Engineer: The target is the flagellar protein FliT from Chitinibacteraceae: MARPDITHTLRALDVLAAQMLADAHEQRWDDLLERQPIWIALHQALHDIDWTQYSPQEQDQLTQLMDNLQNAIAELTALAEAWKPELQAMMNVLQNSSKLDRAYRV

The starting minibinder is: DKIEKRKELVERLEKLKEEFEELEEELEELVKKRAADDDDDDEEEEEIEKEIKKKLKLIVFFVSSPLDLAIELLEIWMSR

Backbone model:
Amino acid sequence: MARPDITHTLRALDVLAAQMLADAHEQRWDDLLERQPIWIALHQALHDIDWTQYSPQEQDQLTQLMDNLQNAIAELTALAEAWKPELQAMMNVLQNSSKLDRAYRV
Amino acid sequence: DKIEKRKELVERLEKLKEEFEELEEELEELVKKRAADDDDDDEEEEEIEKEIKKKLKLIVFFVSSPLDLAIELLEIWMSR
């Protein structure tokens, strides 16, 4: 029946992930956010791999594309993990500033 | 090997998502309290608040979308 072009979808995801990594490294946050609808659309097109419709050679290609994508996701995850302590510190500054203002008023 | 790495990645992303959701709730409460108390020119606090909101928005999107895909990839690998 339908034979979705899953290989092209995985290739597009690999390219998009590389673009998102470049955006993050260059601090192009607006560009990064604008890619979200594309990521979601490509992900929705990805599911339902029927492995029996692919030759062993095609299955190896699909596996390599998925490996590349997983590695890119791991790099994105590491970047997000590095943002956590920065964000916590900014929250602490904001909280402490409010306490200080109240103390001065009494 | 690779399945283990993928499971570890999903666990990292799930933990990270929970931690940022907690921070997002804390920020919302802090903003509400500042709006109710109001006034005075806390321009520095407004800039910090804007920066936090921007960073949280990035992080929530960033973790949510890659997490969903990482789970899908794990399921595909396990179905082979």

Analyst: Every structure and binding outcome here comes from computation rather than experiment.

Engineer: Weaker or stronger in the predictions: the binder with L9A, L58V, L69Q and L73R?

Analyst: Weaker, as predicted, so the starting design remains the current lead. A9 and Q69 give up the leucines' hydrophobic contacts around target I73, and R73 leaves target M66 and L69. V58 moves from target W29 toward L32 and W83, and the pose shifts. Lost nonpolar contact is a likely cause, though no swap is isolated.

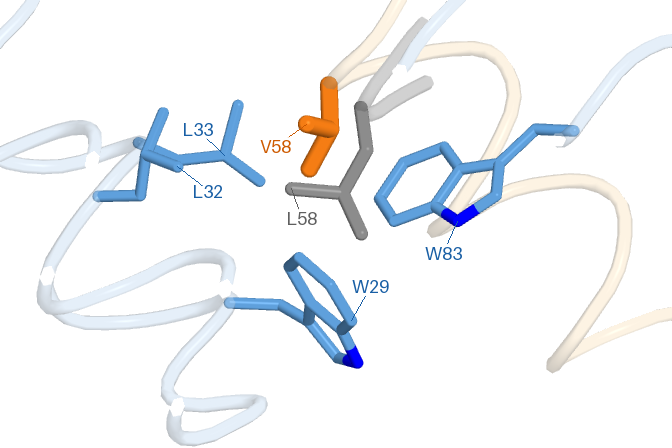
L58V near target W29, L32, L33 and W83, with the old side chain gray, the new one orange and target residues blue. Only one of the repeated predictions is pictured each time, with dashes for its possible hydrogen bonds; the description keeps to bonds found in a majority of the models.

Engineer: Evaluate L58I with L69V: is the predicted binder better, worse or equivalent?

Analyst: Better in the model, and it becomes the current lead. In the binder's second helix, I58 still rests against target W29 and L33, while V69 keeps target W39, H43 and I73 despite its shorter reach. Binder K55 and I59 also meet target W29, so these branched hydrophobic side chains may seat the helix better.

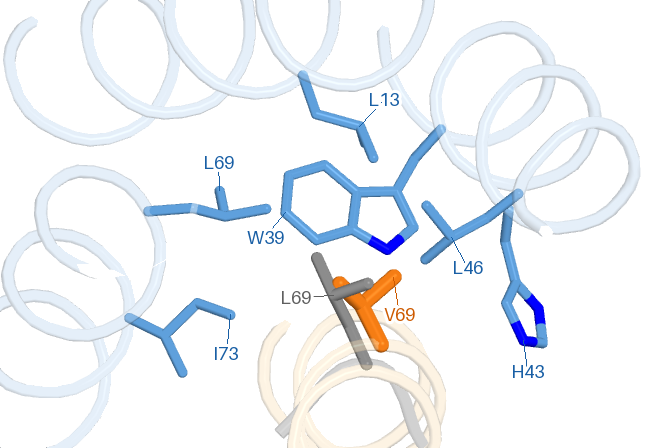
L69V among target L13, W39, H43, L46, L69 and I73.

Engineer: Which describes the D38G and W77E variant: a stronger predicted binder than the current lead, or a weaker one?

Analyst: A stronger one by prediction, and both swaps carry forward. Binder loop position 38 has no lasting target contact either way, and E77 only grazes target M66, where tryptophan lay against T63 and M66. Those changes don't explain the gain, although binder D39 picks up a salt bridge to target R102.

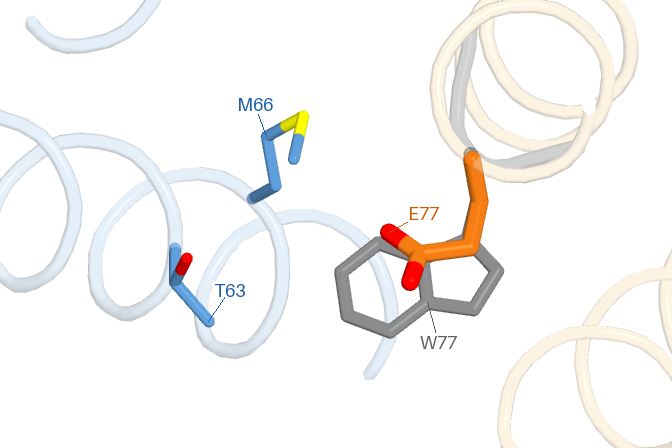
W77E beside target T63 and M66.

Engineer: Does the D39E and I59M variant lose or gain predicted affinity?

Analyst: Neither, in the model, so the current lead stays. E39 trades a salt bridge with target R102 for a place near the like-charged D101. M59 keeps target W83 and exchanges L87 for W29 and A80, remaining in hydrophobic company.

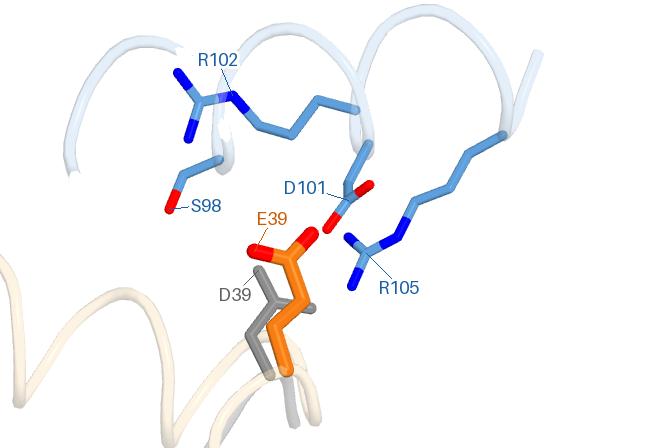
D39E near target S98, D101, R102 and R105.

Engineer: Is predicted binding lost with L9T and L16W?

Analyst: Yes, computed binding declines sharply. In the binder's first helix, T9 hydrogen-bonds to target Q70 but abandons the leucine's contacts with I73, A74 and T77. W16 meets target A80 and E81 as before. I suspect the lost hydrophobic cover at position 9, though tryptophan's bulk could contribute.

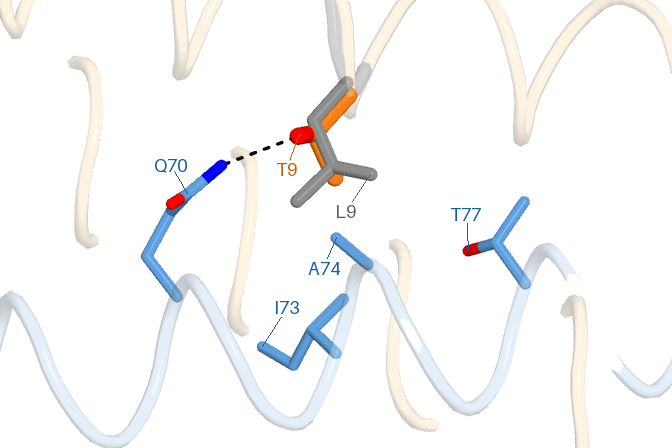
L9T facing target Q70, I73, A74 and T77.

Engineer: Weaker or stronger, as modelled: the binder with E51K and R80K?

Analyst: Neither; the prediction is about level. Binder position 51 touches target M90 with either charge, suggesting that its carbon chain makes the contact. At the binder's tip, K80 preserves arginine's contact with target W51 and its hydrogen bond to T63.

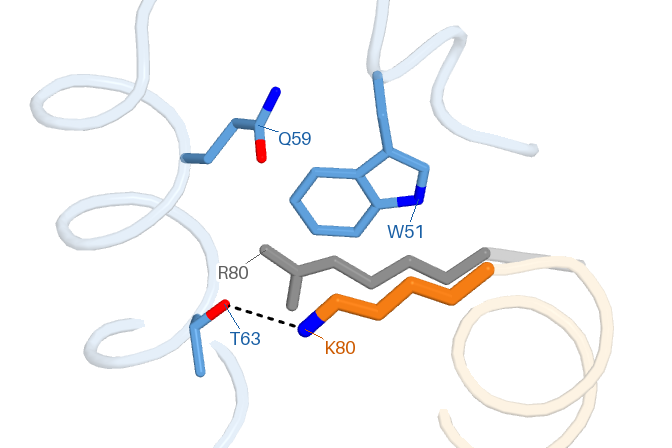
R80K near target W51, Q59 and T63.

Engineer: Evaluate V63L with I76E: better, worse or equivalent in the model?

Analyst: A worse predicted binder. Binder position 63 just brushes target A80 either way. E76 keeps isoleucine's neighbours, target I49 and M66, and adds hydrogen bonds to W51 and the I49 backbone. However, it brings a negative charge into a nonpolar patch close to target D48, which may outweigh those bonds.

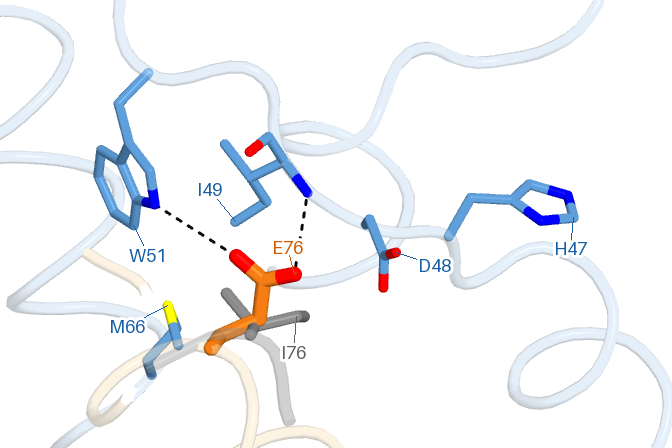
I76E among target H47, D48, I49, W51 and M66.

Engineer: Is the variant with E49D, K55L, A70G and E72M expected to be stronger or weaker than the current lead?

Analyst: It is expected to be weaker. L55 largely loses lysine's contacts with target L87 and M90, while binder positions 49 and 70 remain marginal. M72 removes a repulsion from target D48 and adds contact with H47, which looks helpful. Glycine tends to destabilize helices, so G70 is one possible offset.

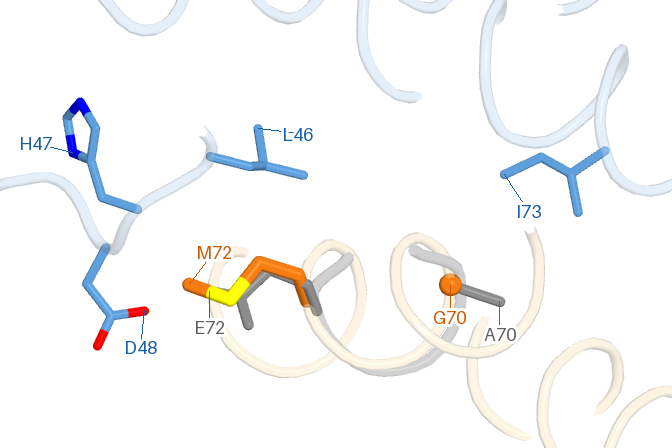
E72M and A70G near target L46, H47, D48 and I73.

Engineer: Does predicted affinity fall or rise with F62L, P66L, E72S and I76M?

Analyst: It rises in the model, making this the current lead. L62 retains only target L32 from phenylalanine's broad pocket, but L66 adds target L76 to W39 and I73, and probably suits a helix better than proline. S72 sheds the repulsion from target D48 and hydrogen-bonds to H43. M76 lies against target L46, W51 and M66, with a backbone hydrogen bond to W51. The credit belongs to the set.

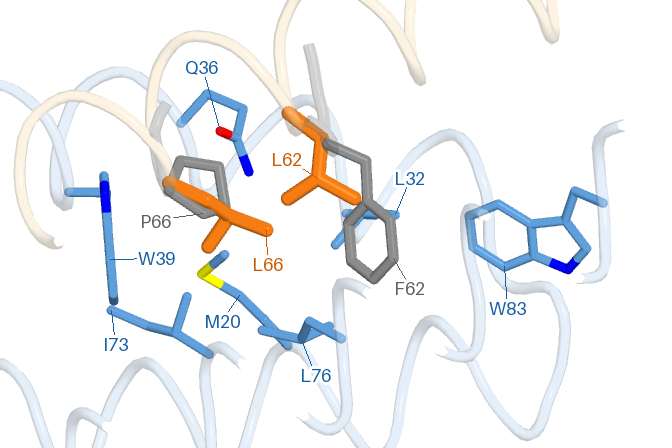
F62L and P66L among target M20, L32, Q36, W39, I73, L76 and W83.

Engineer: Is modelled binding lost with I48T and M76Y?

Analyst: No, it's predicted to be preserved, and the current lead stays. T48 lets go of target L94. Y76 keeps target M66, swaps L46 and W51 for H47, D48 and I49, and hydrogen-bonds to the H47 backbone. This site seems to have room for a large uncharged ring.

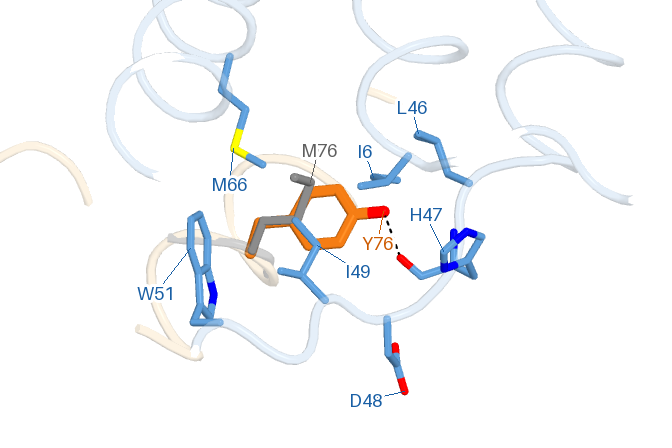
M76Y near target I6, L46, H47, D48, I49, W51 and M66.

Engineer: Weaker or stronger by prediction: the binder with R6Y and K54R?

Analyst: Neither; computed binding is about the same. Y6 replaces the salt bridge to target D67 with a hydrogen bond and still leans on Q70. R54 drops lysine's salt bridge to target D30. Neither charge pair appears essential.

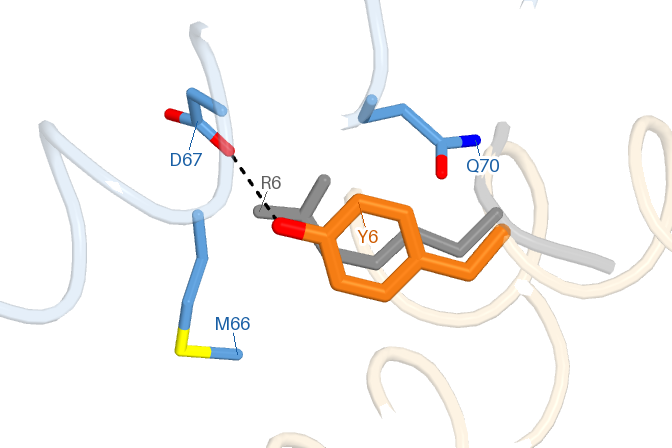
R6Y beside target M66, D67 and Q70.

Engineer: Evaluate F20I with L23K: a better, worse or equivalent predicted binder?

Analyst: Far worse in the prediction, with no reliable placement on the target, so new contacts can't be read. Binder F20 had covered target A80, K84 and L87, whereas L23 was peripheral. Losing the ring may remove an anchor, or the lysine may disturb the binder's own helix pairing.

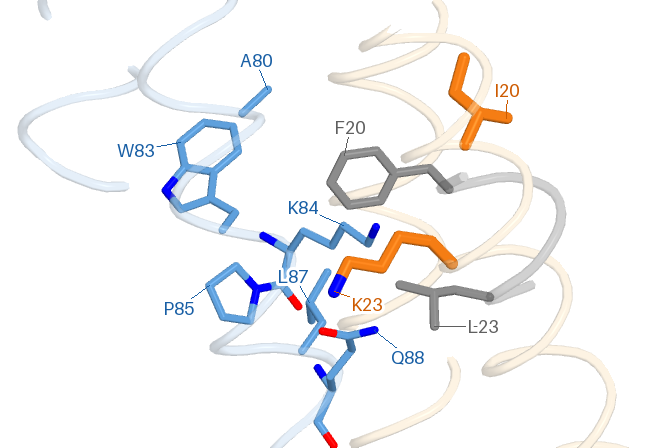
F20I and L23K, laid onto the earlier design's pose, near target A80, W83, K84, P85, L87 and Q88.

Engineer: Which describes the D42S and I48F variant: stronger or weaker in the model?

Analyst: Neither; it is predicted to bind equivalently. Binder loop position 42 stays clear of the target. F48 extends from target L94 to M90 and V93 without evident benefit. Since threonine was also tolerated, position 48 seems permissive.

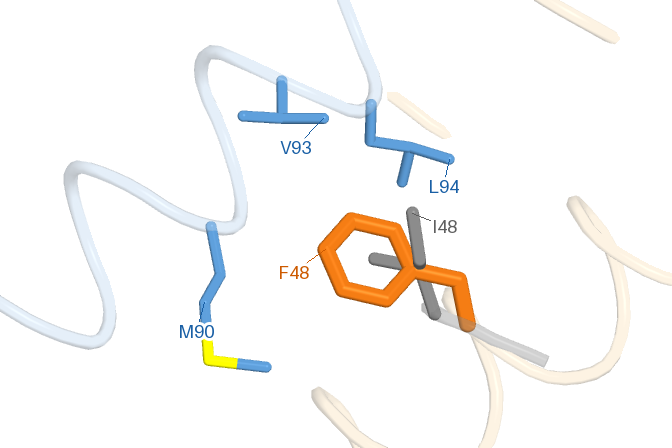
I48F against target M90, V93 and L94.

Engineer: Does the variant with R6H, F20M, D68N and S72R lose or gain computed affinity?

Analyst: It loses a great deal of predicted affinity and adopts a different pose. H6, M20 and R72 find no lasting partners, and N68 only skims target Q70. The old links from these positions to target D67, H43 and the L87 patch are gone. Replacing F20 again accompanies a large drop, but any of these swaps could contribute.

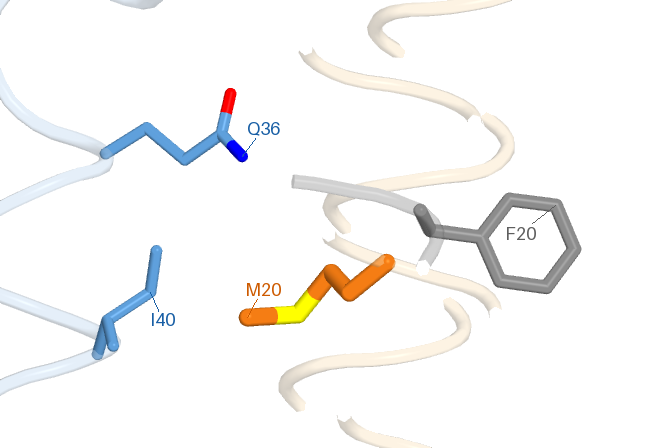
F20M, with the old binder laid onto the new pose, near target Q36 and I40.

Engineer: Is predicted binding lost with R6K, S65I, A70S and L73M?

Analyst: No, it holds in the model. K6 makes only glancing contact with target D67 and Q70. I65 exchanges a hydrogen bond to target Q36 for nonpolar contact with Q36, W39 and I40, perhaps compensating. S70 stays marginal, and M73 keeps leucine's partners, target M66, L69 and Q70.

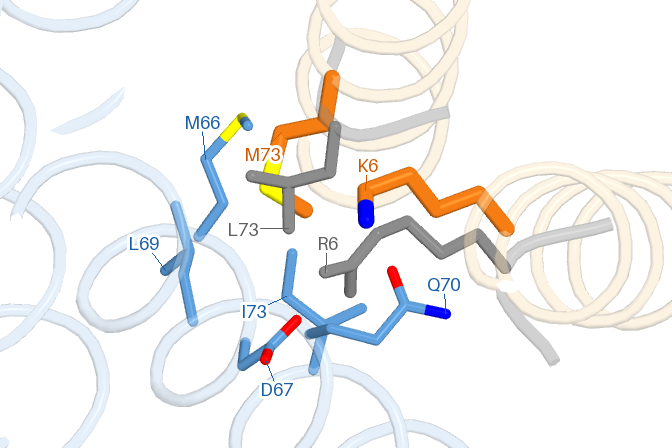
L73M and R6K near target M66, D67, L69, Q70 and I73.

Engineer: Weaker or stronger, as computed: the binder with E19W and L73M?

Analyst: Neither, by prediction. W19 stays against target K84 but cannot form glutamate's salt bridge. M73 again covers the same target patch as leucine, consistent with either flexible hydrophobic side chain fitting there.

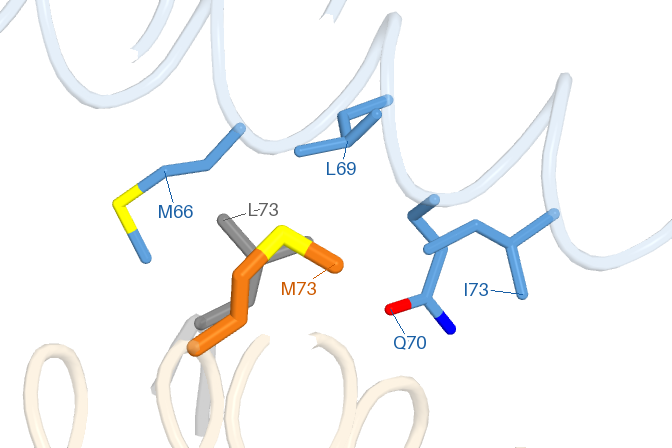
L73M against target M66, L69, Q70 and I73.

Engineer: Evaluate K5E, R6K, E45D and M76I: better, worse or equivalent as modelled?

Analyst: A far worse predicted binder, and the model cannot settle on a bound arrangement. Previously, binder K5 and R6 engaged target Q70, E45 touched L94, and M76 met L46, W51 and M66. R6K was tolerated in other company. E5 might repel target D67, but no new contacts are available to check that.

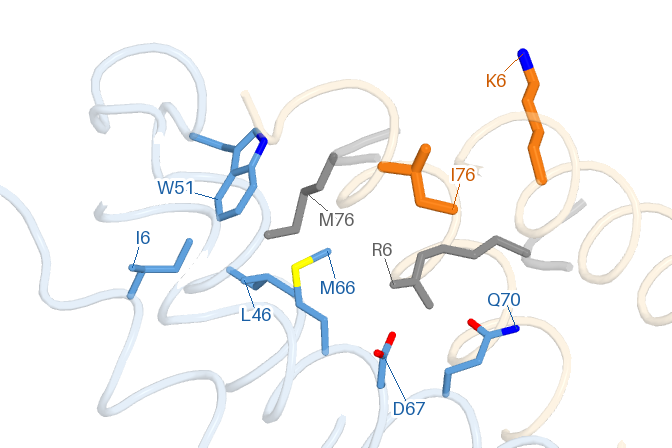
R6K and M76I, laid onto the earlier design's pose, near target I6, L46, W51, M66, D67 and Q70.

Engineer: Is the R6Y and L27H variant a stronger or weaker predicted binder than the current lead?

Analyst: Neither; it comes out equivalent in the model. Y6 again hydrogen-bonds to target D67 and rests on Q70, standing in for arginine. H27 keeps leucine's contact with target M91, so this spot appears to accept some polarity.

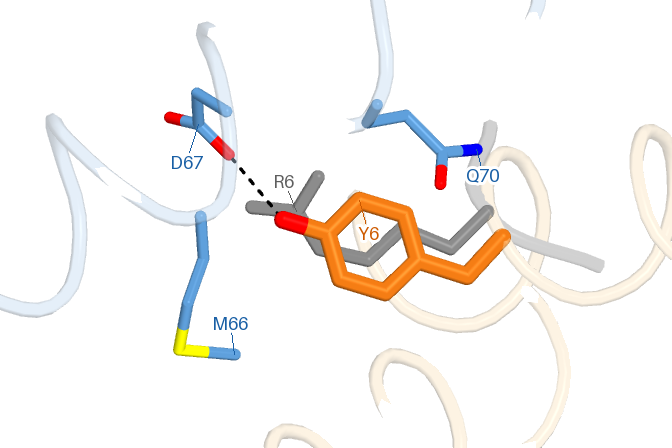
R6Y alongside target M66, D67 and Q70.

Engineer: Does predicted affinity fall or rise with L30M, I58L, V69L and M76I?

Analyst: Neither, as computed, so the current lead stays. M30 adds target M91 to L94 and Q95, L58 keeps target W29 and L33, and L69 regains target L13. I76 retains target L46 and M66 but trades W51 for I49. These hydrophobic exchanges seem tolerable together, so the earlier benefit at binder positions 58 and 69 may depend on context.

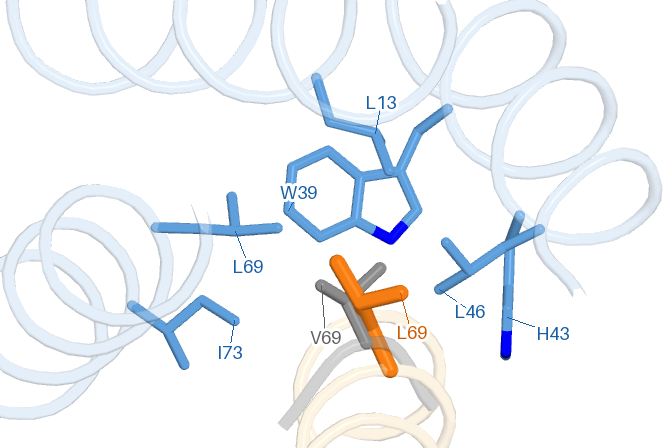
V69L among target L13, W39, H43, L46, L69 and I73.

Engineer: Which design is best overall?

Analyst: The one carrying D38G, L58I, F62L, P66L, L69V, E72S, I76M and W77E. It is predicted to bind far better than the start, with a confidently modelled interface.

Its sequence is: DKIEKRKELVERLEKLKEEFEELEEELEELVKKRAADGDDDDEEEEEIEKEIKKKLKIIVFLVSSLLDVAISLLEMEMSR

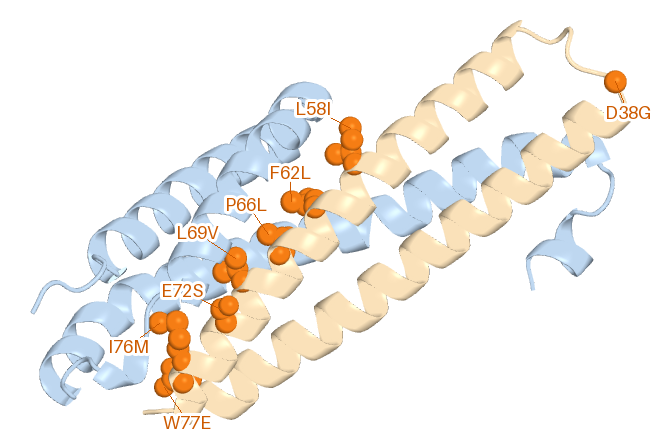
The whole final complex, with the target pale blue, the binder pale orange and side chains that differ from the start as orange spheres.

Engineer: What does this target want from a binder?

Analyst: The predictions favor two helices with a largely hydrophobic binding face. On the first, they favor binder L9 against target I73 and A74, and F20 against target A80, K84 and L87. Every variant replacing either fared worse, though always alongside other swaps.

On the second helix, they favor aliphatic side chains: binder 58 and 59 by target W29, 66 and 69 by target W39 and I73, and leucine or methionine at 73 by target M66. Binder 76 accepts methionine, isoleucine or tyrosine, and serine at 72 offers a hydrogen bond to target H43. Binder positions 6, 19, 48 and 51 allow more variety, and individual salt bridges often seem dispensable.

The predictions argue against acidic side chains near target D48, and against small or polar replacements at binder 9, or polar ones at 69 and 73. A new hydrogen bond there is no assurance of making up for a poorer hydrophobic fit.